Substitutions in a minibinder against a Bifidobacterium DUF4135 protein

The starting design is a helical minibinder of 87 residues that lays its second and third helices against a DUF4135 domain-containing protein from Bifidobacterium catenulatum. All structures and binding changes here are a computer model's predictions, not laboratory observations.

Target: MSDERQLIAEGFVSALASEAVAADSMGGDPHNGGSRVLTVSYSNGDKVMYKPRDCGAYDFYHGFIRIINESKFQPFPLLSPKSLTKLDYGWVEYIPTAAHAVDLSSYEIQMGSVLAVCHALGSSDMHMDNIIVSVYGPVPIDLETIAQNRSLFL

Starting design: SILKSEKELEELLEQAEKAKSESEKKELGDKIIDVLEEDLKDFIDEFEEAEENGEDVEEFYDEYEEMLDEILEVLLEDYNHRRKARQ

Modelled complex:
């Protein structure tokens, strides 16, 4: 199955997103020798991110968040970007940045949970600059480095 | 380990590490998540029962954090095995 068909089937872009119209570089990333992350835009306004590296960390994080979200101890669901992970590249859900979340009271509780998860992962790279504000709450981004830091000690 | 299914999880992790196809590794990873979800649900049921009985539940909060740490370690072990196999 082609990547585009999988992106549609898994809801990264709608079925009306039949034609990509732009690909924008997200800037250089010096730790990967200038690897290019692209934001791919479609004619209907849909977007998806292309990452020229292993995106398995997104699958790991998404699995953990899924488990937490089924817990009654998590009062407001946490968000995680979906990924379509391929062998040495992947597609990641595009999350639009908002000026603020729709519900500010749940946002503060969600952020506390996100920071606790970052602490449990032992990652100094997870801080405010790597967490975006979405309309539904905080979303950690650029997750590909989190699991790498922990795995270096295993 | 605070995870009640620790032995089953160790077996699933070993099977996932030895699996040769990405499809099989994914299926085993999904089973690992299902087992972890069930262990967490069992813990929450125990907490809710203690709360309904008027027991002191303060210790359950510490145990919840420990459980989350152990869940993370299981998921990281599976992720690291799959990442190394892709290299």

The second helix runs along target Ile67, forming salt bridges with target Arg66 and Lys72. The third covers target Phe60 and Phe64, and both reach target Phe73. Each mutant is built on, and compared with, the best design so far.

1. Problem: I'm tempted to drop the mutant with Ile71→Leu and Glu73→Gln. Would I miss a better predicted binder? Solution: No, predicted binding falls sharply. Originally, Ile71 packs against target Phe64 and Ile67, and Glu73 pairs with target Arg150. The mutant has no reliable placement, so its contacts cannot explain the loss.

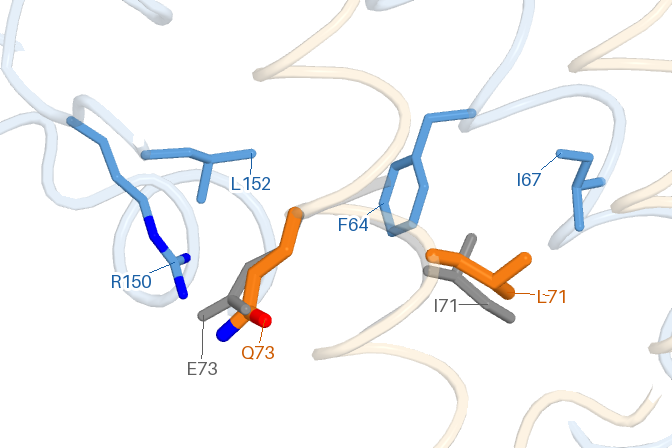
Ile71→Leu and Glu73→Gln near target Phe64, Ile67 and Arg150, with old side chains gray, new ones orange and target residues blue. In every panel, a dashed line is a polar contact in that particular model; the text counts only contacts that most of the models share.

2. Problem: After Ile33→Asn and Arg86→Trp, is modelled binding stronger or weaker? Solution: Much weaker. Gone are the isoleucine that rests on target Arg66 and Ile67 and the arginine that pairs with target Asp54. The model finds no dependable arrangement, and either substitution could be responsible.

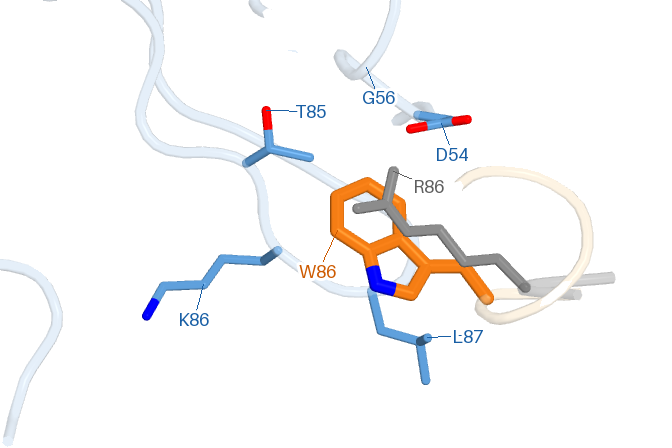
Arg86→Trp, overlaid on the earlier design's pose, near target Asp54 and Leu87.

3. Problem: Do Glu22→Leu and Ile44→Leu leave predicted binding unchanged? Solution: No, it rises, and both are carried forward. Glu22 has no lasting contact, whereas Leu22 meets target Lys86 and Leu87. Position 44 stays against target Ser71 but trades target Lys72 for Phe73. Added nonpolar contact may outweigh the loss of binder Glu48's salt bridge.

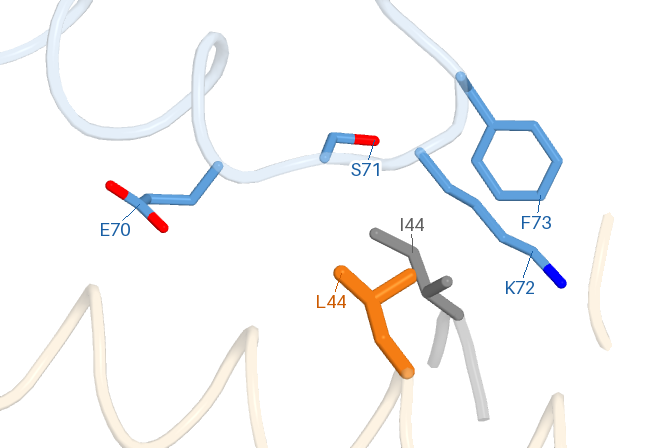
Ile44→Leu beside target Ser71, Lys72 and Phe73.

4. Problem: Does modelled binding survive Leu44→Asp intact? Solution: Yes, it improves, and Asp44 is kept. Where leucine only packs, aspartate hydrogen-bonds to target Ser71 and the backbone of target Lys72. Binder Glu48 also regains its salt bridge to that lysine. This lone substitution suggests that the polar loop suits a short hydrogen-bond acceptor.

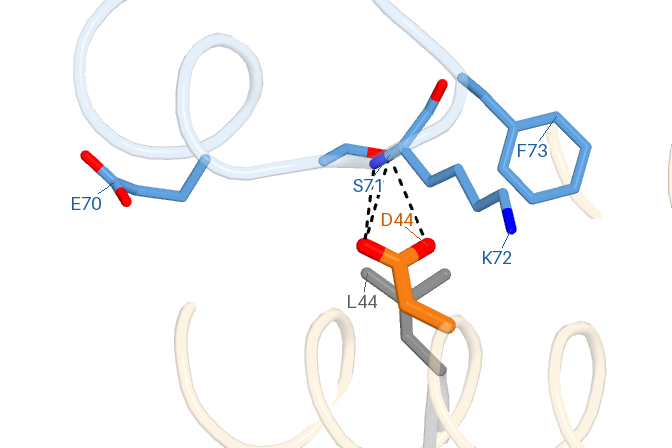
Leu44→Asp beside target Ser71 and Lys72.

5. Problem: Is Glu37→Trp with Tyr79→Thr a predicted upgrade? Solution: No, it is a steep downgrade. Trp37 gives up the salt bridge to target Arg66 and only grazes the surface. Tyr79 covers target Gly56, Ala57, Phe60 and Ala147, while the smaller threonine hardly reaches Phe60. Either loss could matter.

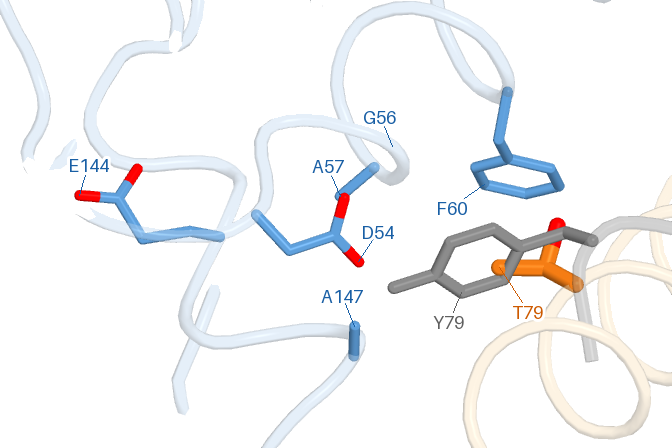
Tyr79→Thr near target Gly56, Ala57, Phe60 and Ala147.

6. Problem: Would skipping Lys26→Gln with Leu76→Ala mean missing a better predicted binder? Solution: Yes, computed binding improves, and both are kept. Gln26 hydrogen-bonds to the backbone of target Thr85, where lysine has no steady partner. Position 76 exchanges target Phe60, Ala147 and Arg150 for Leu152 and Phe153, and binder Tyr79 also gains Phe153. Alanine may make room for this target loop, though the credit cannot be divided.

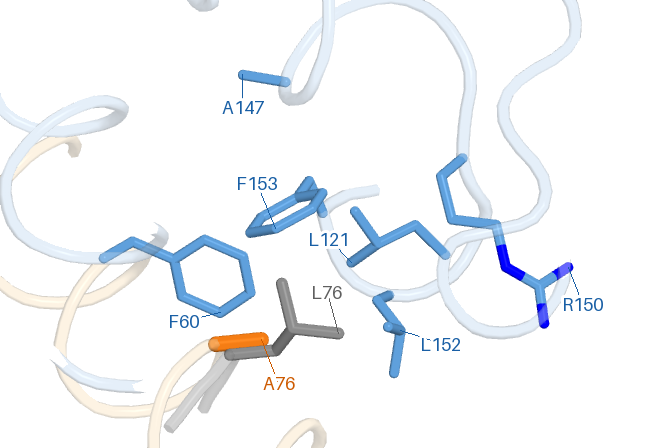
Leu76→Ala near target Phe60, Arg150, Leu152 and Phe153.

7. Problem: After Leu40→Thr and Leu68→Met, is the modelled grip tighter or looser? Solution: Apparently neither, so the best design so far stands. Thr40 keeps target Ile67 but loses Ser71, while Met68 keeps target Phe64 and adds Ile68. The binder shifts, and gains and losses may cancel.

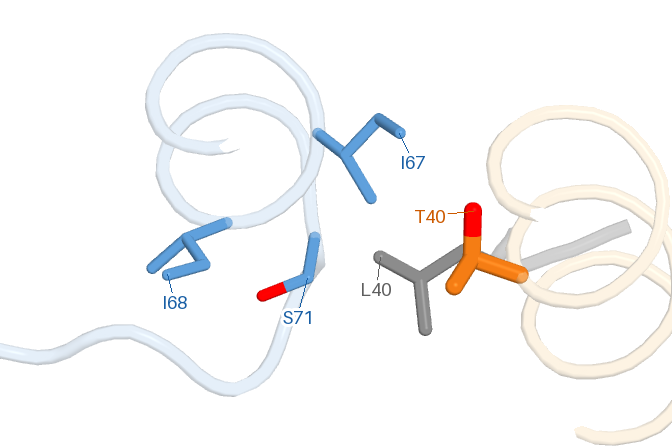
Leu40→Thr near target Ile67 and Ser71.

8. Problem: Do Leu75→Lys and Arg86→Ile leave computed binding unchanged? Solution: No, it drops heavily. Lys75 still lies against target Phe60, Phe64 and Ile67, but brings a charge to that greasy patch, which is probably costly. Ile86 cannot form a salt bridge with target Asp54, and the binder moves.

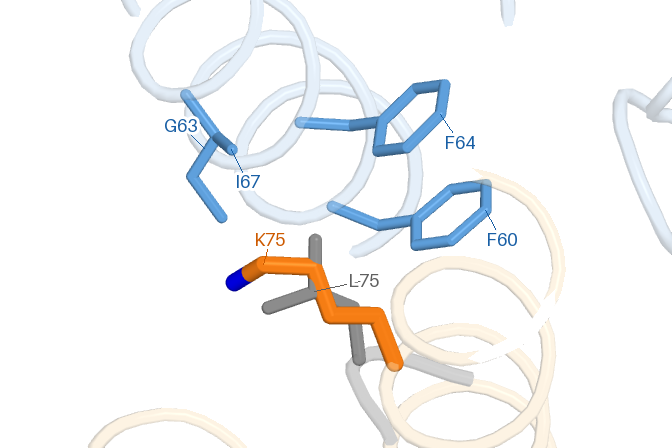
Leu75→Lys among target Phe60, Phe64 and Ile67.

9. Problem: Does predicted binding survive Leu22→Phe and Ile33→Leu intact? Solution: No, it weakens. Position 22 moves from target Lys86 to Leu87, and position 33 trades target Arg66 for Phe60 and Phe64. The binder resettles, losing Gln26's hydrogen bond and Asp34's salt bridge. Both substitutions stay hydrophobic, so shape may be at issue.

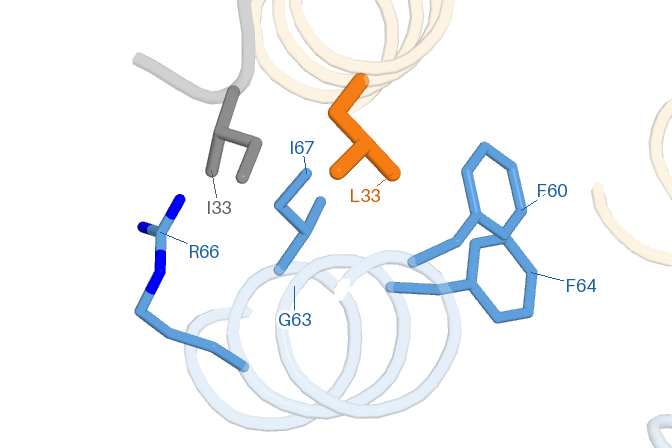
Ile33→Leu near target Phe60, Phe64, Arg66 and Ile67.

10. Problem: Is Glu73→Asp with Tyr79→Phe an upgrade in the model? Solution: No, it is a sideways move and is not adopted. Either acid at position 73 merely brushes target Leu152. Phe79 retains all the tyrosine's packing partners, suggesting that the hydroxyl is dispensable.

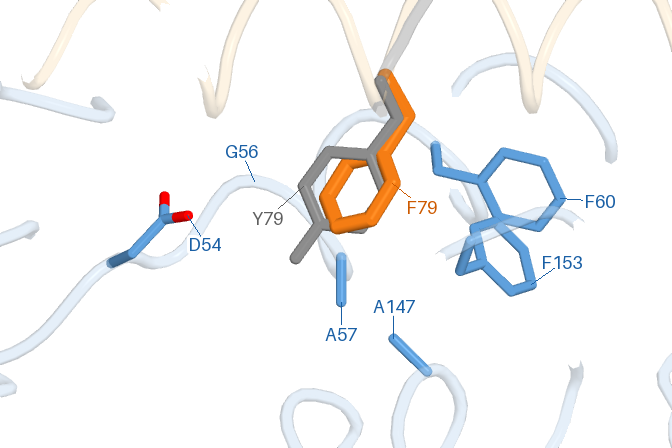
Tyr79→Phe against target Gly56, Ala57, Phe60, Ala147 and Phe153.

11. Problem: Suppose I leave out Leu40→Val. Do I miss a better predicted binder? Solution: No, modelled binding is about the same, so Leu40 stays. Valine keeps target Ser71 and exchanges Ile67 for Glu70. Together with the threonine mutant, this suggests that a smaller side chain suffices here.

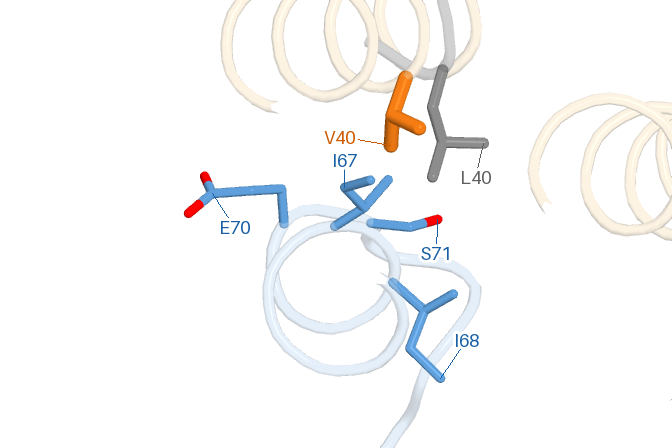
Leu40→Val near target Ile67, Glu70 and Ser71.

12. Problem: After Ile33→Asn and Arg86→Asn, is binding expected to be stronger or weaker? Solution: Weaker. Asn33 retains target Ile67 but loses Gly63 and Arg66, while Asn86 leaves target Asp54 for Leu87. Binder Asp34 loses its salt bridge too. A polar amide may replace isoleucine's packing poorly, although its effect is not isolated.

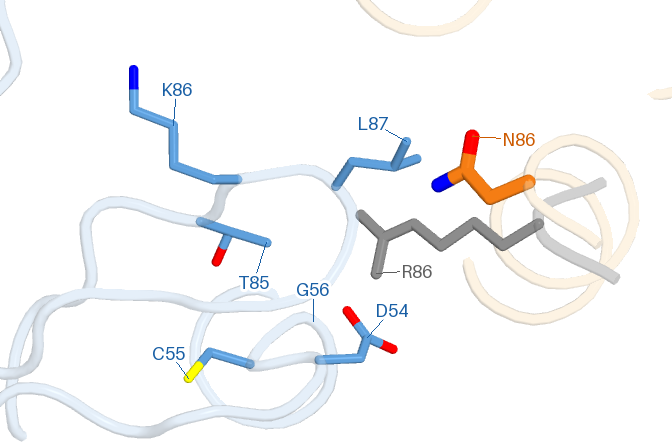
Arg86→Asn near target Asp54 and Leu87.

13. Problem: Do the binder substitutions Phe60→Ile and Tyr79→Gln leave predicted binding unchanged? Solution: No, it declines. Ile60 packs against target Phe73, which the original ring only skims. However, the binder shifts, and Gln79 abandons the tyrosine's site for target Gly122 and Asn149. Losing the ring at 79 is a plausible cause.

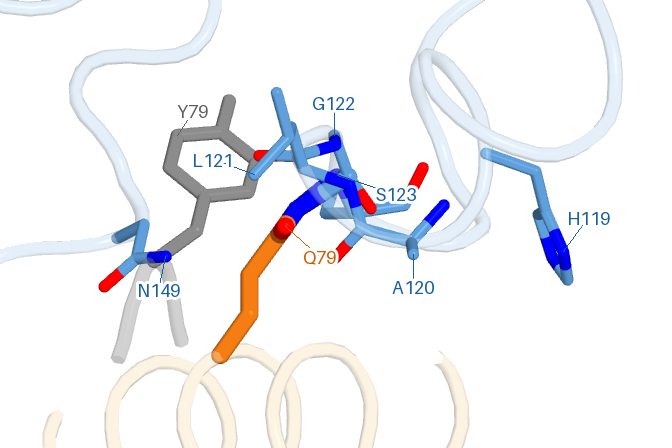
Tyr79→Gln near target Gly122 and Asn149, with the old binder overlaid on the new pose.

14. Problem: Does computed binding survive Tyr64→Phe and Arg86→Leu intact? Solution: Yes, but without a gain, so neither is kept. Either ring at 64 packs against target Phe73. Leu86 touches target Asp54 and Leu87 without a salt bridge. That bridge therefore seems optional, which points toward positions 33 and 75 in the earlier losses involving Arg86.

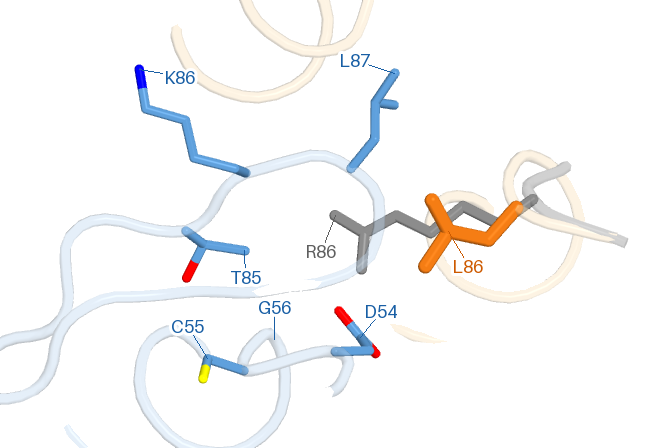
Arg86→Leu beside target Asp54 and Leu87.

15. Problem: Is Phe47→Met with Leu68→Pro a predicted upgrade? Solution: No, it comes out roughly level and is set aside. Met47 still meets target Phe73, and Pro68 still meets target Phe64, though binder Asp44 loses its hydrogen bond to target Ser71. Proline usually disrupts helices, and the contacts do not explain this tolerance.

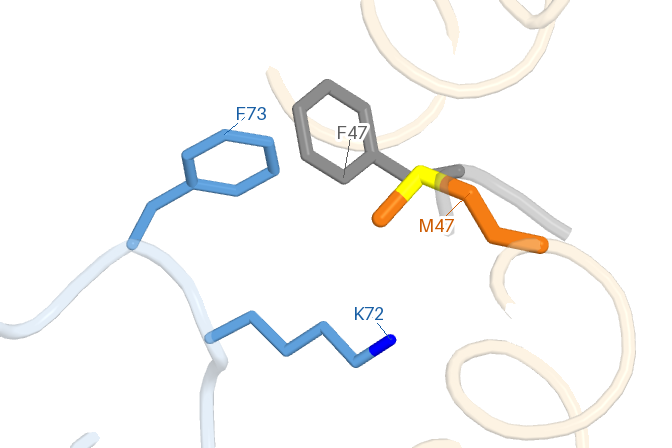
Phe47→Met beside target Lys72 and Phe73.

16. Problem: If I discard Leu72→Val with Tyr79→Trp, do I lose a better predicted binder? Solution: No, modelled binding declines. The shorter Val72 loses target Phe60 while picking up Leu152. Trp79 keeps target Gly56 and Phe153 but loses Ala57, Phe60 and Ala147. Poorer coverage of target Phe60 by both may explain the result.

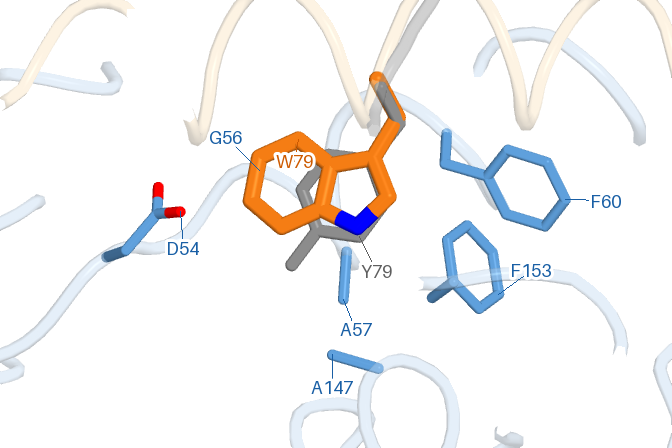
Tyr79→Trp near target Gly56, Phe60, Ala147 and Phe153.

17. Problem: After Leu40→Trp and Arg82→Tyr, does the modelled binder hold more or less tightly? Solution: Far less tightly. Beforehand, Leu40 sits against target Ile67 and Ser71, and Arg82 scarcely reaches target Asp59. Tryptophan may be too bulky, but the mutant cannot be placed reliably, so the cause remains open.

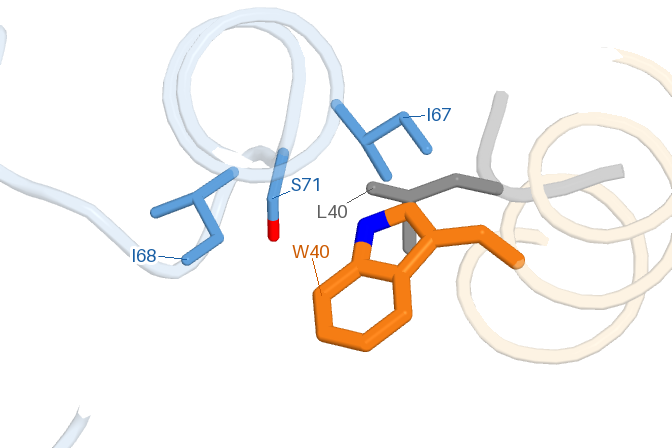
Leu40→Trp near target Ile67, Ile68 and Ser71.

The best design overall is mutant 6, carrying Glu22→Leu, Lys26→Gln, Ile44→Asp and Leu76→Ala. It is predicted to bind far better than the starting design, through a confidently modelled interface.

Final design: SILKSEKELEELLEQAEKAKSLSEKQELGDKIIDVLEEDLKDFDDEFEEAEENGEDVEEFYDEYEEMLDEILEVLAEDYNHRRKARQ

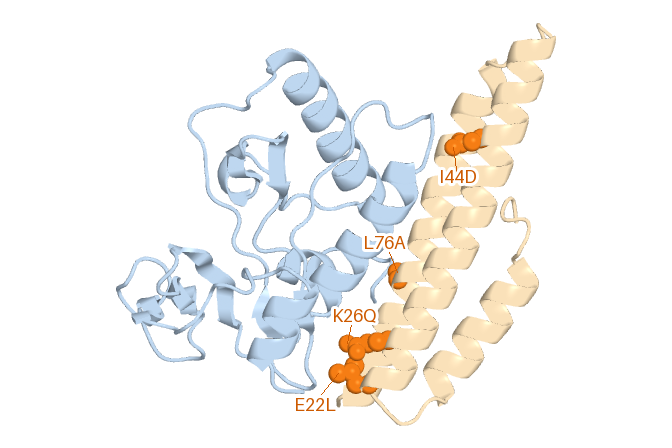
The final complex, with the target pale blue, the binder pale orange and side chains that differ from the start as orange spheres.

The predictions favor a hydrophobic center, with binder Ile33, Ile71, Leu72 and Leu75 covering the target helix that bears Phe60, Phe64 and Ile67. They favor tyrosine or phenylalanine at binder position 79, and aromatic or other nonpolar side chains around target Phe73. At the rim, the favored design sets binder Asp34 and Glu37 against target Arg66, and Asp44 and Glu48 against the target's Ser71–Lys72 loop. Asp44 is the only gain shown by a substitution on its own; Leu22, Gln26 and the small Ala76 each arrive with a partner.

Binder positions 40, 47, 64, 68 and 86 accept some variation in the model. The predictions disfavor charge at 75, asparagine or leucine at 33, tryptophan at 37 or 40, and threonine, glutamine or tryptophan at 79, though each of these warnings rests on paired substitutions.